# Nanobody binding to the ACB domain of mouse ACBD5

The target is the ACB domain of mouse acyl-CoA-binding domain-containing protein 5.

Target sequence: YETRFEAAVKVIQSLPKNGSFQPTNEMMLKFYSFYKQATEGPCKLSRPGFWDPIGRYKWDAWSSLGDMTKEEAMIAYVEEMKKIIETMPM

Starting nanobody, numbered sequentially rather than by an antibody scheme: QVQLVESGGGMVQPGGSLRLSCAASGFAFLYSDMSWVRRAPGKGPEWVSTILFGELSISYADSVKGRFTISRDNAKNTLYLQMNSLKPEDTALYYCARISDDGSYGEYDHWGQGTQVTVSS

The structures and binding outcomes here are all computed predictions, with no experimental measurements behind them.

## CDR3 and CDR2

Candidate 1 makes the change Gly106Arg in the binder's CDR3, where the glycine has no consistent contact with the target. Is binding worse or better than with the starting design?

Prediction: Neither; it is about unchanged. Arg106 forms a salt bridge with target Asp52, but a charge pair may do little more than repay the cost of displacing water. The starting design remains the running best.

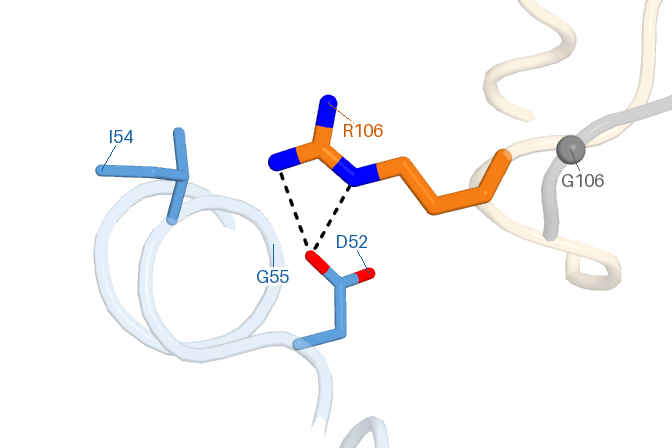
Gly106Arg near target Asp52, Ile54 and Gly55, with the old side chain in gray, the new one in orange and the target's residues in blue. The close-ups each come from a single predicted structure, whose polar contacts are dashed; the description keeps to bonds found in a majority of the models.

Candidate 2 is Phe53Glu in CDR2. The phenylalanine rests against target Leu29, Tyr32 and Lys58. Could this change boost binding?

Prediction: No, it likely reduces binding greatly, and it is dropped. No reliable bound arrangement emerges. A carboxylate is probably a poor substitute for a nonpolar ring on this largely hydrophobic patch, even with a lysine nearby.

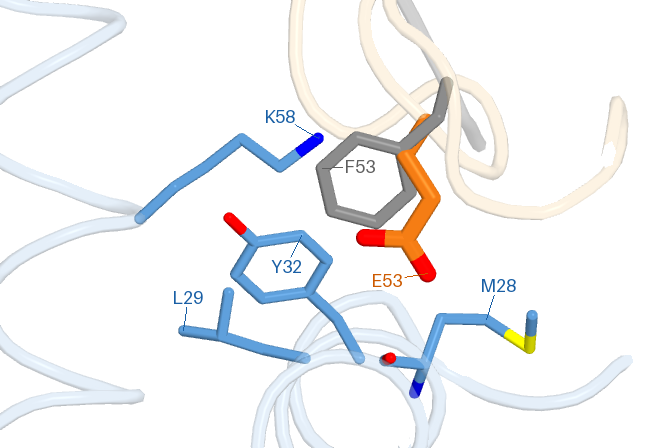
Phe53Glu with target Met28, Leu29, Tyr32 and Lys58.

Candidate 3 is Leu52Tyr, at a CDR2 position that lies against target Ile54. Could it weaken the interaction?

Prediction: Unlikely; it should strengthen it, and this candidate becomes the running best. Tyr52 meets the same isoleucine. Its broad ring may cover that branched side chain more fully, though no new partner accounts for the gain.

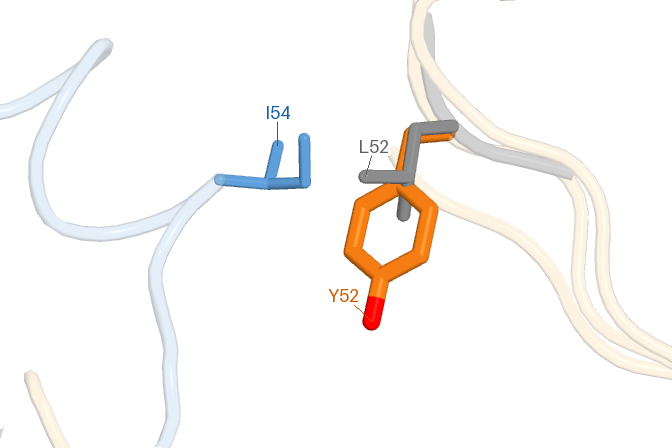
Leu52Tyr beside target Ile54.

Candidate 4 is Tyr105Arg in CDR3. In the running best, the tyrosine contacts target Trp51 and Asp52. Is arginine likely to make the binder stickier?

Prediction: No, binding is likely unchanged, so Tyr105 stays. Arg105 trades the ring's packing for a salt bridge with target Asp52, while binder Tyr31 picks up packing against target Tyr77. The gains and losses appear to cancel.

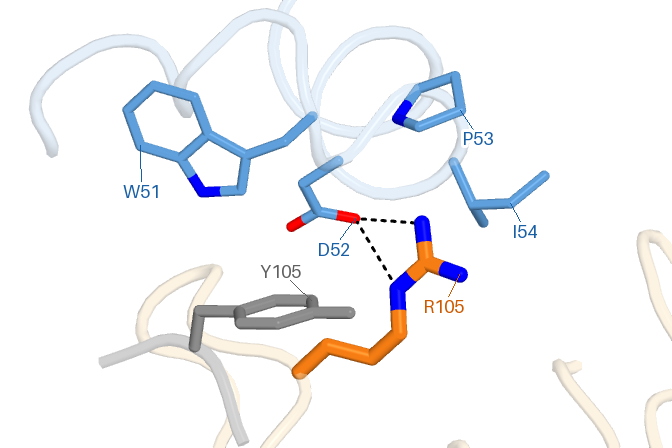
Tyr105Arg with target Trp51, Asp52, Pro53 and Ile54.

## CDR1 and CDR2 against the target's helices

Candidate 5 is Leu30Tyr in CDR1, where the leucine nestles among target Ile12, Gln13 and Met28. Is binding gained or reduced?

Prediction: Reduced, and the leucine is retained. Tyr30 touches only target Gln13, and binder Arg72 loses its backbone hydrogen bond with target Lys17. The larger, rigid ring probably cannot settle where leucine fits.

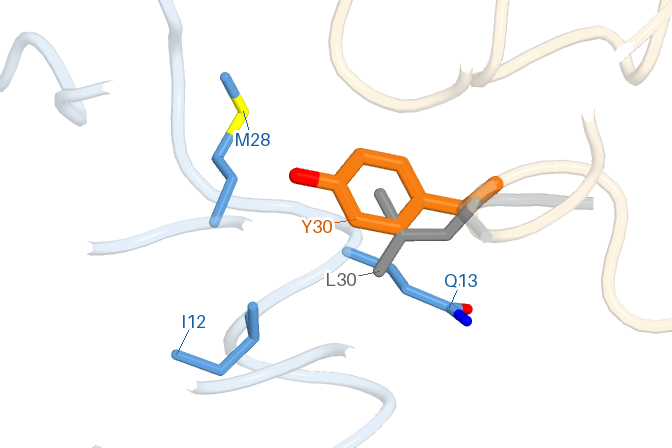
Leu30Tyr with target Ile12, Gln13 and Met28.

Candidate 6 combines Phe53Ser+Glu55Asp+Tyr105Phe. Binder Phe53 now lies against target Met28, Leu29, Tyr32 and Lys58. Binder Glu55 forms a salt bridge with target Lys17, and binder Tyr105 touches target Trp51 and Asp52. Is binding worse or better with these changes?

Prediction: Far worse, with no dependable model of the complex, and none of the changes is kept. Losing the nonpolar bulk at binder position 53 is a plausible cause, given Phe53Glu, but the three effects cannot be separated.

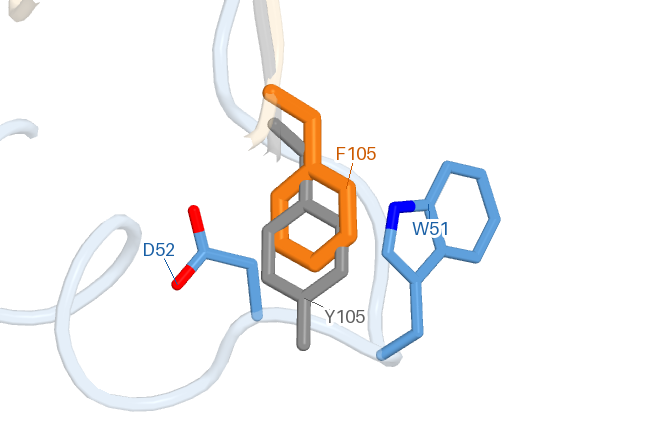
Tyr105Phe with target Trp51 and Asp52, the variant superimposed on the earlier design's pose.

Candidate 7 is Tyr31Arg+Glu55Asp+Asp102Ser. Binder Tyr31 sits among target Phe31, Tyr32 and Tyr35 and hydrogen-bonds to target Tyr77. Binder Glu55 pairs with target Lys17, while binder Asp102 only grazes target Leu45. Could the combination boost binding?

Prediction: No, it likely reduces binding sharply, and the running best stands. The binder can no longer be placed with confidence. Putting a charge into an aromatic cluster seems the likeliest cause, although the other two changes may contribute.

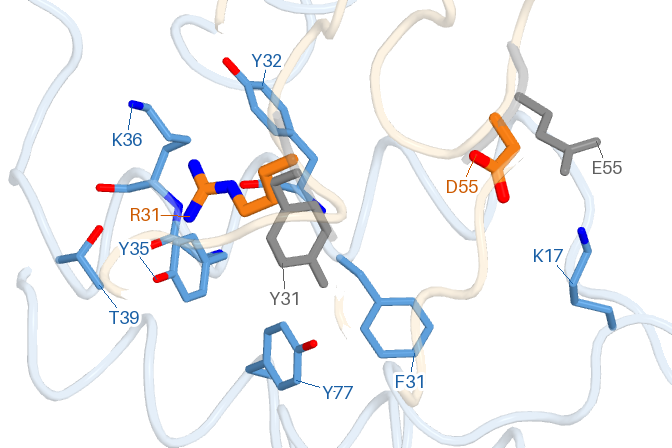
Tyr31Arg+Glu55Asp superimposed on the earlier design's pose, with target Lys17, Phe31, Tyr32, Tyr35 and Tyr77 among the residues drawn.

Candidate 8 is Phe53Met, replacing the ring that contacts target Met28, Leu29, Tyr32 and Lys58. Could it weaken the interaction?

Prediction: Unlikely; it should strengthen it, and Met53 joins the running best. Methionine keeps all the same partners. Binder Tyr31 also gains a backbone hydrogen bond with target Lys58 and packing against target Tyr77. A flexible nonpolar chain may fill the patch while letting neighboring CDR1 seat more closely.

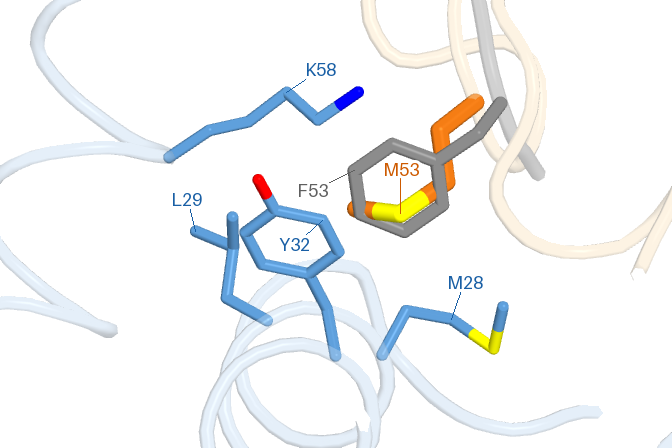
Phe53Met with target Met28, Leu29, Tyr32 and Lys58.

## Around target Ile54, Lys36 and Leu45

Candidate 9 is Ser57Gly in CDR2, where the serine leans on target Ile54. Is this likely to make the binder stickier?

Prediction: No, binding likely stays level, and the running best is unaltered. Gly57 scarcely reaches the isoleucine, and binder Tyr105 exchanges its contact with target Trp51 for one with target Pro48. The serine side chain apparently contributes little.

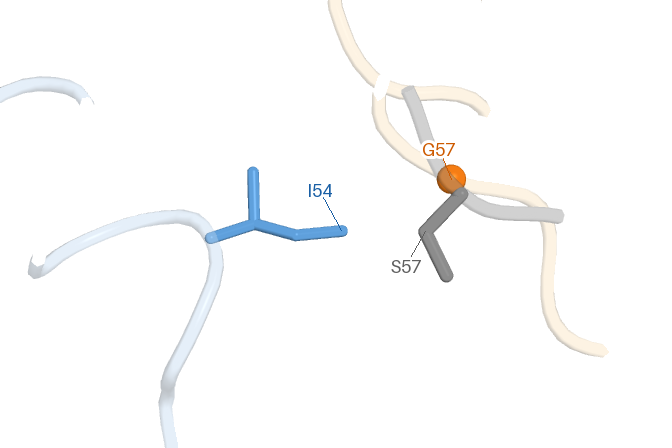
Ser57Gly beside target Ile54.

Candidate 10 is Ser57Gly+Asp101Glu+Asp102Tyr. Binder Ser57 touches target Ile54. In CDR3, Asp101 forms a salt bridge with target Lys36 but lies near the like charge of target Glu40, and Asp102 brushes target Leu45. Is binding gained or reduced?

Prediction: Gained, and all three changes enter the running best. Glu101 keeps the bridge to target Lys36, adds one to Lys58 and hydrogen-bonds to target Tyr32, though it remains near Glu40. Tyr102 rests on target Leu45 and hydrogen-bonds to Glu40, while Gly57 makes only faint contact with target Ile54.

Since Ser57Gly alone makes little difference, the gain probably comes from CDR3, where longer side chains reach new partners. How it divides between those two changes is unresolved.

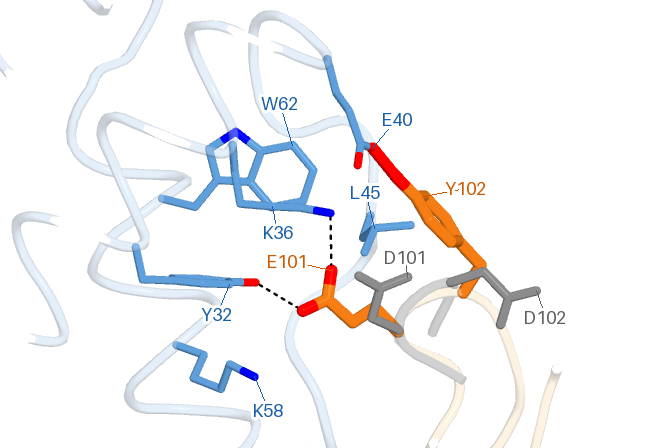
Asp101Glu+Asp102Tyr with target Tyr32, Lys36, Glu40, Leu45, Lys58 and Trp62.

Candidate 11 is Tyr102Trp. The tyrosine offers its ring to target Leu45 and a hydrogen bond to target Glu40. Could tryptophan boost binding?

Prediction: No, it likely reduces binding, so Tyr102 stays. Trp102 still meets target Leu45 but has no hydrogen bond to Glu40. Binder Glu101 also loses its bridge to target Lys58, and binder Tyr105 its contact with target Asp52. This suggests that the tyrosine hydroxyl is useful, and that the bulkier indole disturbs the surrounding loop.

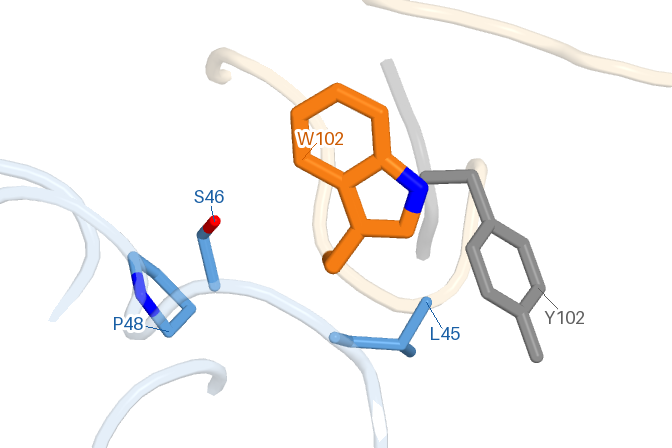
Tyr102Trp with target Leu45, Ser46 and Pro48, the old binder superimposed on the new pose.

## Around target Met28 and Tyr32

Candidate 12 is Met53Val. The methionine spans target Met28, Leu29, Tyr32 and Lys58. Could valine tighten the binder's hold?

Prediction: No, it likely loosens it, and Met53 is retained. Val53 only skims target Met28 and Lys58, and binder Tyr31 loses its backbone hydrogen bond with that lysine. Hydrophobicity alone seems insufficient here: methionine and phenylalanine have a reach that short, branched valine lacks.

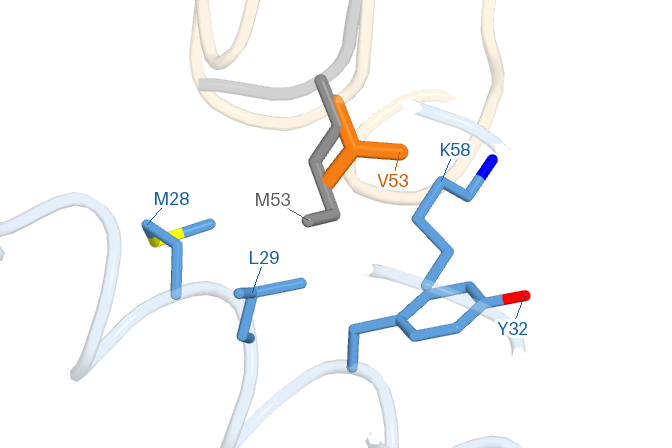
Met53Val with target Met28, Leu29, Tyr32 and Lys58.

Candidate 13 is Tyr31Leu. This binder tyrosine now contacts target Met28, Phe31, Tyr32, Tyr35 and Tyr77, with a hydrogen bond to Tyr77 and a backbone hydrogen bond with target Lys58. Could leucine weaken the interaction?

Prediction: Yes, it likely weakens it severely, and the change is discarded. No convincing complex is found. Leucine is nonpolar, but it has neither a flat ring for the aromatic cluster nor a hydroxyl for target Tyr77, and either loss may matter.

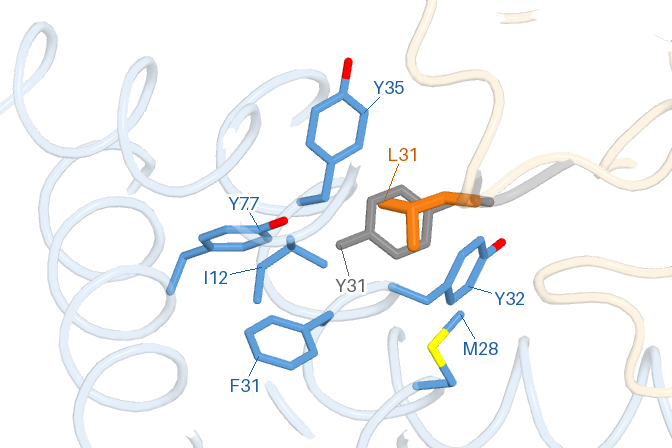
Tyr31Leu with target Ile12, Met28, Phe31, Tyr32, Tyr35 and Tyr77.

Candidate 14 is Tyr31Leu+Leu56Trp+Tyr105Val. Binder Tyr31 occupies the aromatic cluster, binder Leu56 lies against target Asn25, Leu29 and Ile54, and binder Tyr105 meets target Trp51 and Asp52. Is this set likely to make the binder stickier?

Prediction: No, likely far less sticky, and the running best stands. The bound arrangement is again uncertain. Tyr31Leu causes a large drop on its own, and the other changes do not rescue it; their individual effects remain unknown.

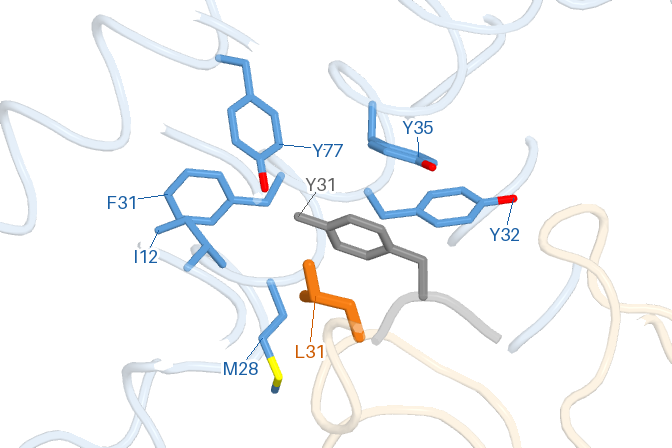
The Tyr31Leu change of this combination, with target Ile12, Met28, Phe31, Tyr32, Tyr35 and Tyr77.

Candidate 15 is Leu30Trp, replacing the leucine that touches target Ile12, Gln13 and Met28. Is binding gained or reduced?

Prediction: Greatly reduced, so Leu30 stays. Trp30 keeps target Ile12 and Met28 and reaches target Phe31, but loses Gln13. In the binder's framework, Asp73 and Ala75 stop packing against target Lys17 and Ser14, respectively, and binder Glu101 loses its bridge to target Lys58. As with tyrosine at this position, a large ring probably shifts the binder enough to break contacts elsewhere.

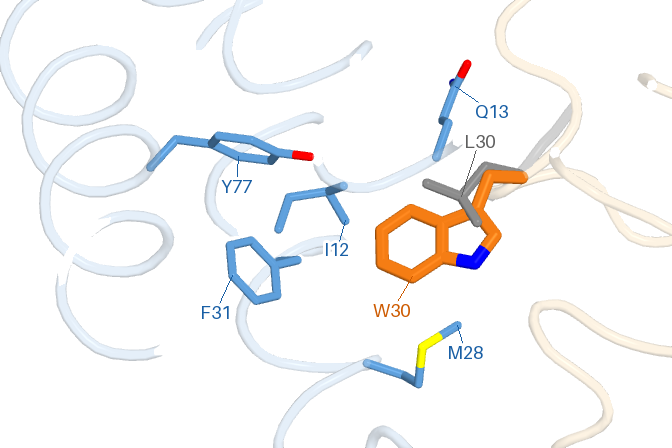
Leu30Trp with target Ile12, Gln13, Met28, Phe31 and Tyr77.

## The edge of CDR3

Candidate 16 applies Gly106Arg to the present running best, in which the glycine still has no lasting contact with the target. Is binding worse or better?

Prediction: Better, and Arg106 is kept. The arginine makes no lasting contact either, so the contacts do not explain the gain. The same change is neutral in the starting design, which suggests that its value depends on the rest of the binder.

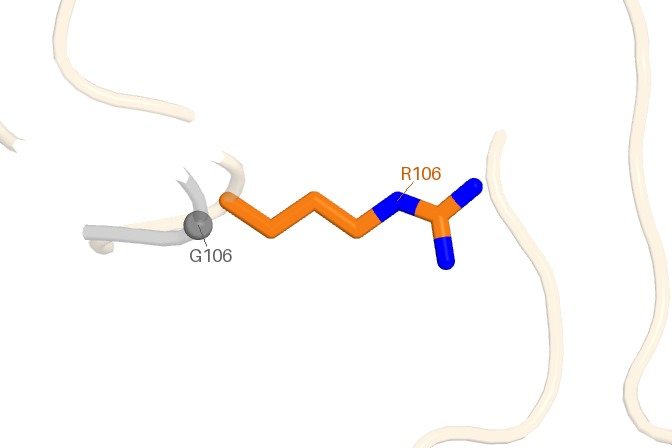
Gly106Arg, with no target residue close enough to be drawn.

## The whole interface

The best design overall is candidate 16, carrying Leu52Tyr+Phe53Met+Ser57Gly+Asp101Glu+Asp102Tyr+Gly106Arg. It is predicted to bind far better than the starting design, and its interface is modelled with confidence.

Its sequence: QVQLVESGGGMVQPGGSLRLSCAASGFAFLYSDMSWVRRAPGKGPEWVSTIYMGELGISYADSVKGRFTISRDNAKNTLYLQMNSLKPEDTALYYCARISEYGSYREYDHWGQGTQVTVSS

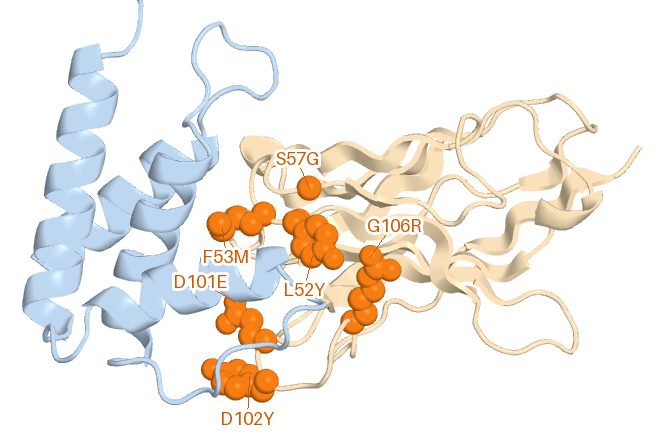
The whole final complex, with the target in pale blue, the binder in pale orange and the side chains that differ from the start as orange spheres.

The predictions favor an interface built around binder positions 31 and 53. Position 31 wants tyrosine, with its ring among the target's aromatics and a hydrogen bond to target Tyr77. Position 53 wants a long nonpolar side chain that spans target Met28, Leu29, Tyr32 and Lys58, with methionine preferred to phenylalanine. Nearby, the binder does best keeping leucine at 30 and placing tyrosine at 52 against target Ile54.

In CDR3, the predictions favor Glu101 together with Tyr102: an acid long enough to reach target Lys36 and Lys58, and a ring that covers target Leu45 while hydrogen-bonding to Glu40. Binder Arg106 helps in this setting for unclear reasons, and Gly57 appears merely tolerated.

They disfavor large rings at binder position 30, loss of the tyrosine at 31, short or acidic side chains at 53, and tryptophan at 102. A new salt bridge to target Asp52 brings no predicted gain in either candidate that forms one, so an added contact is best judged alongside what happens across the rest of the interface.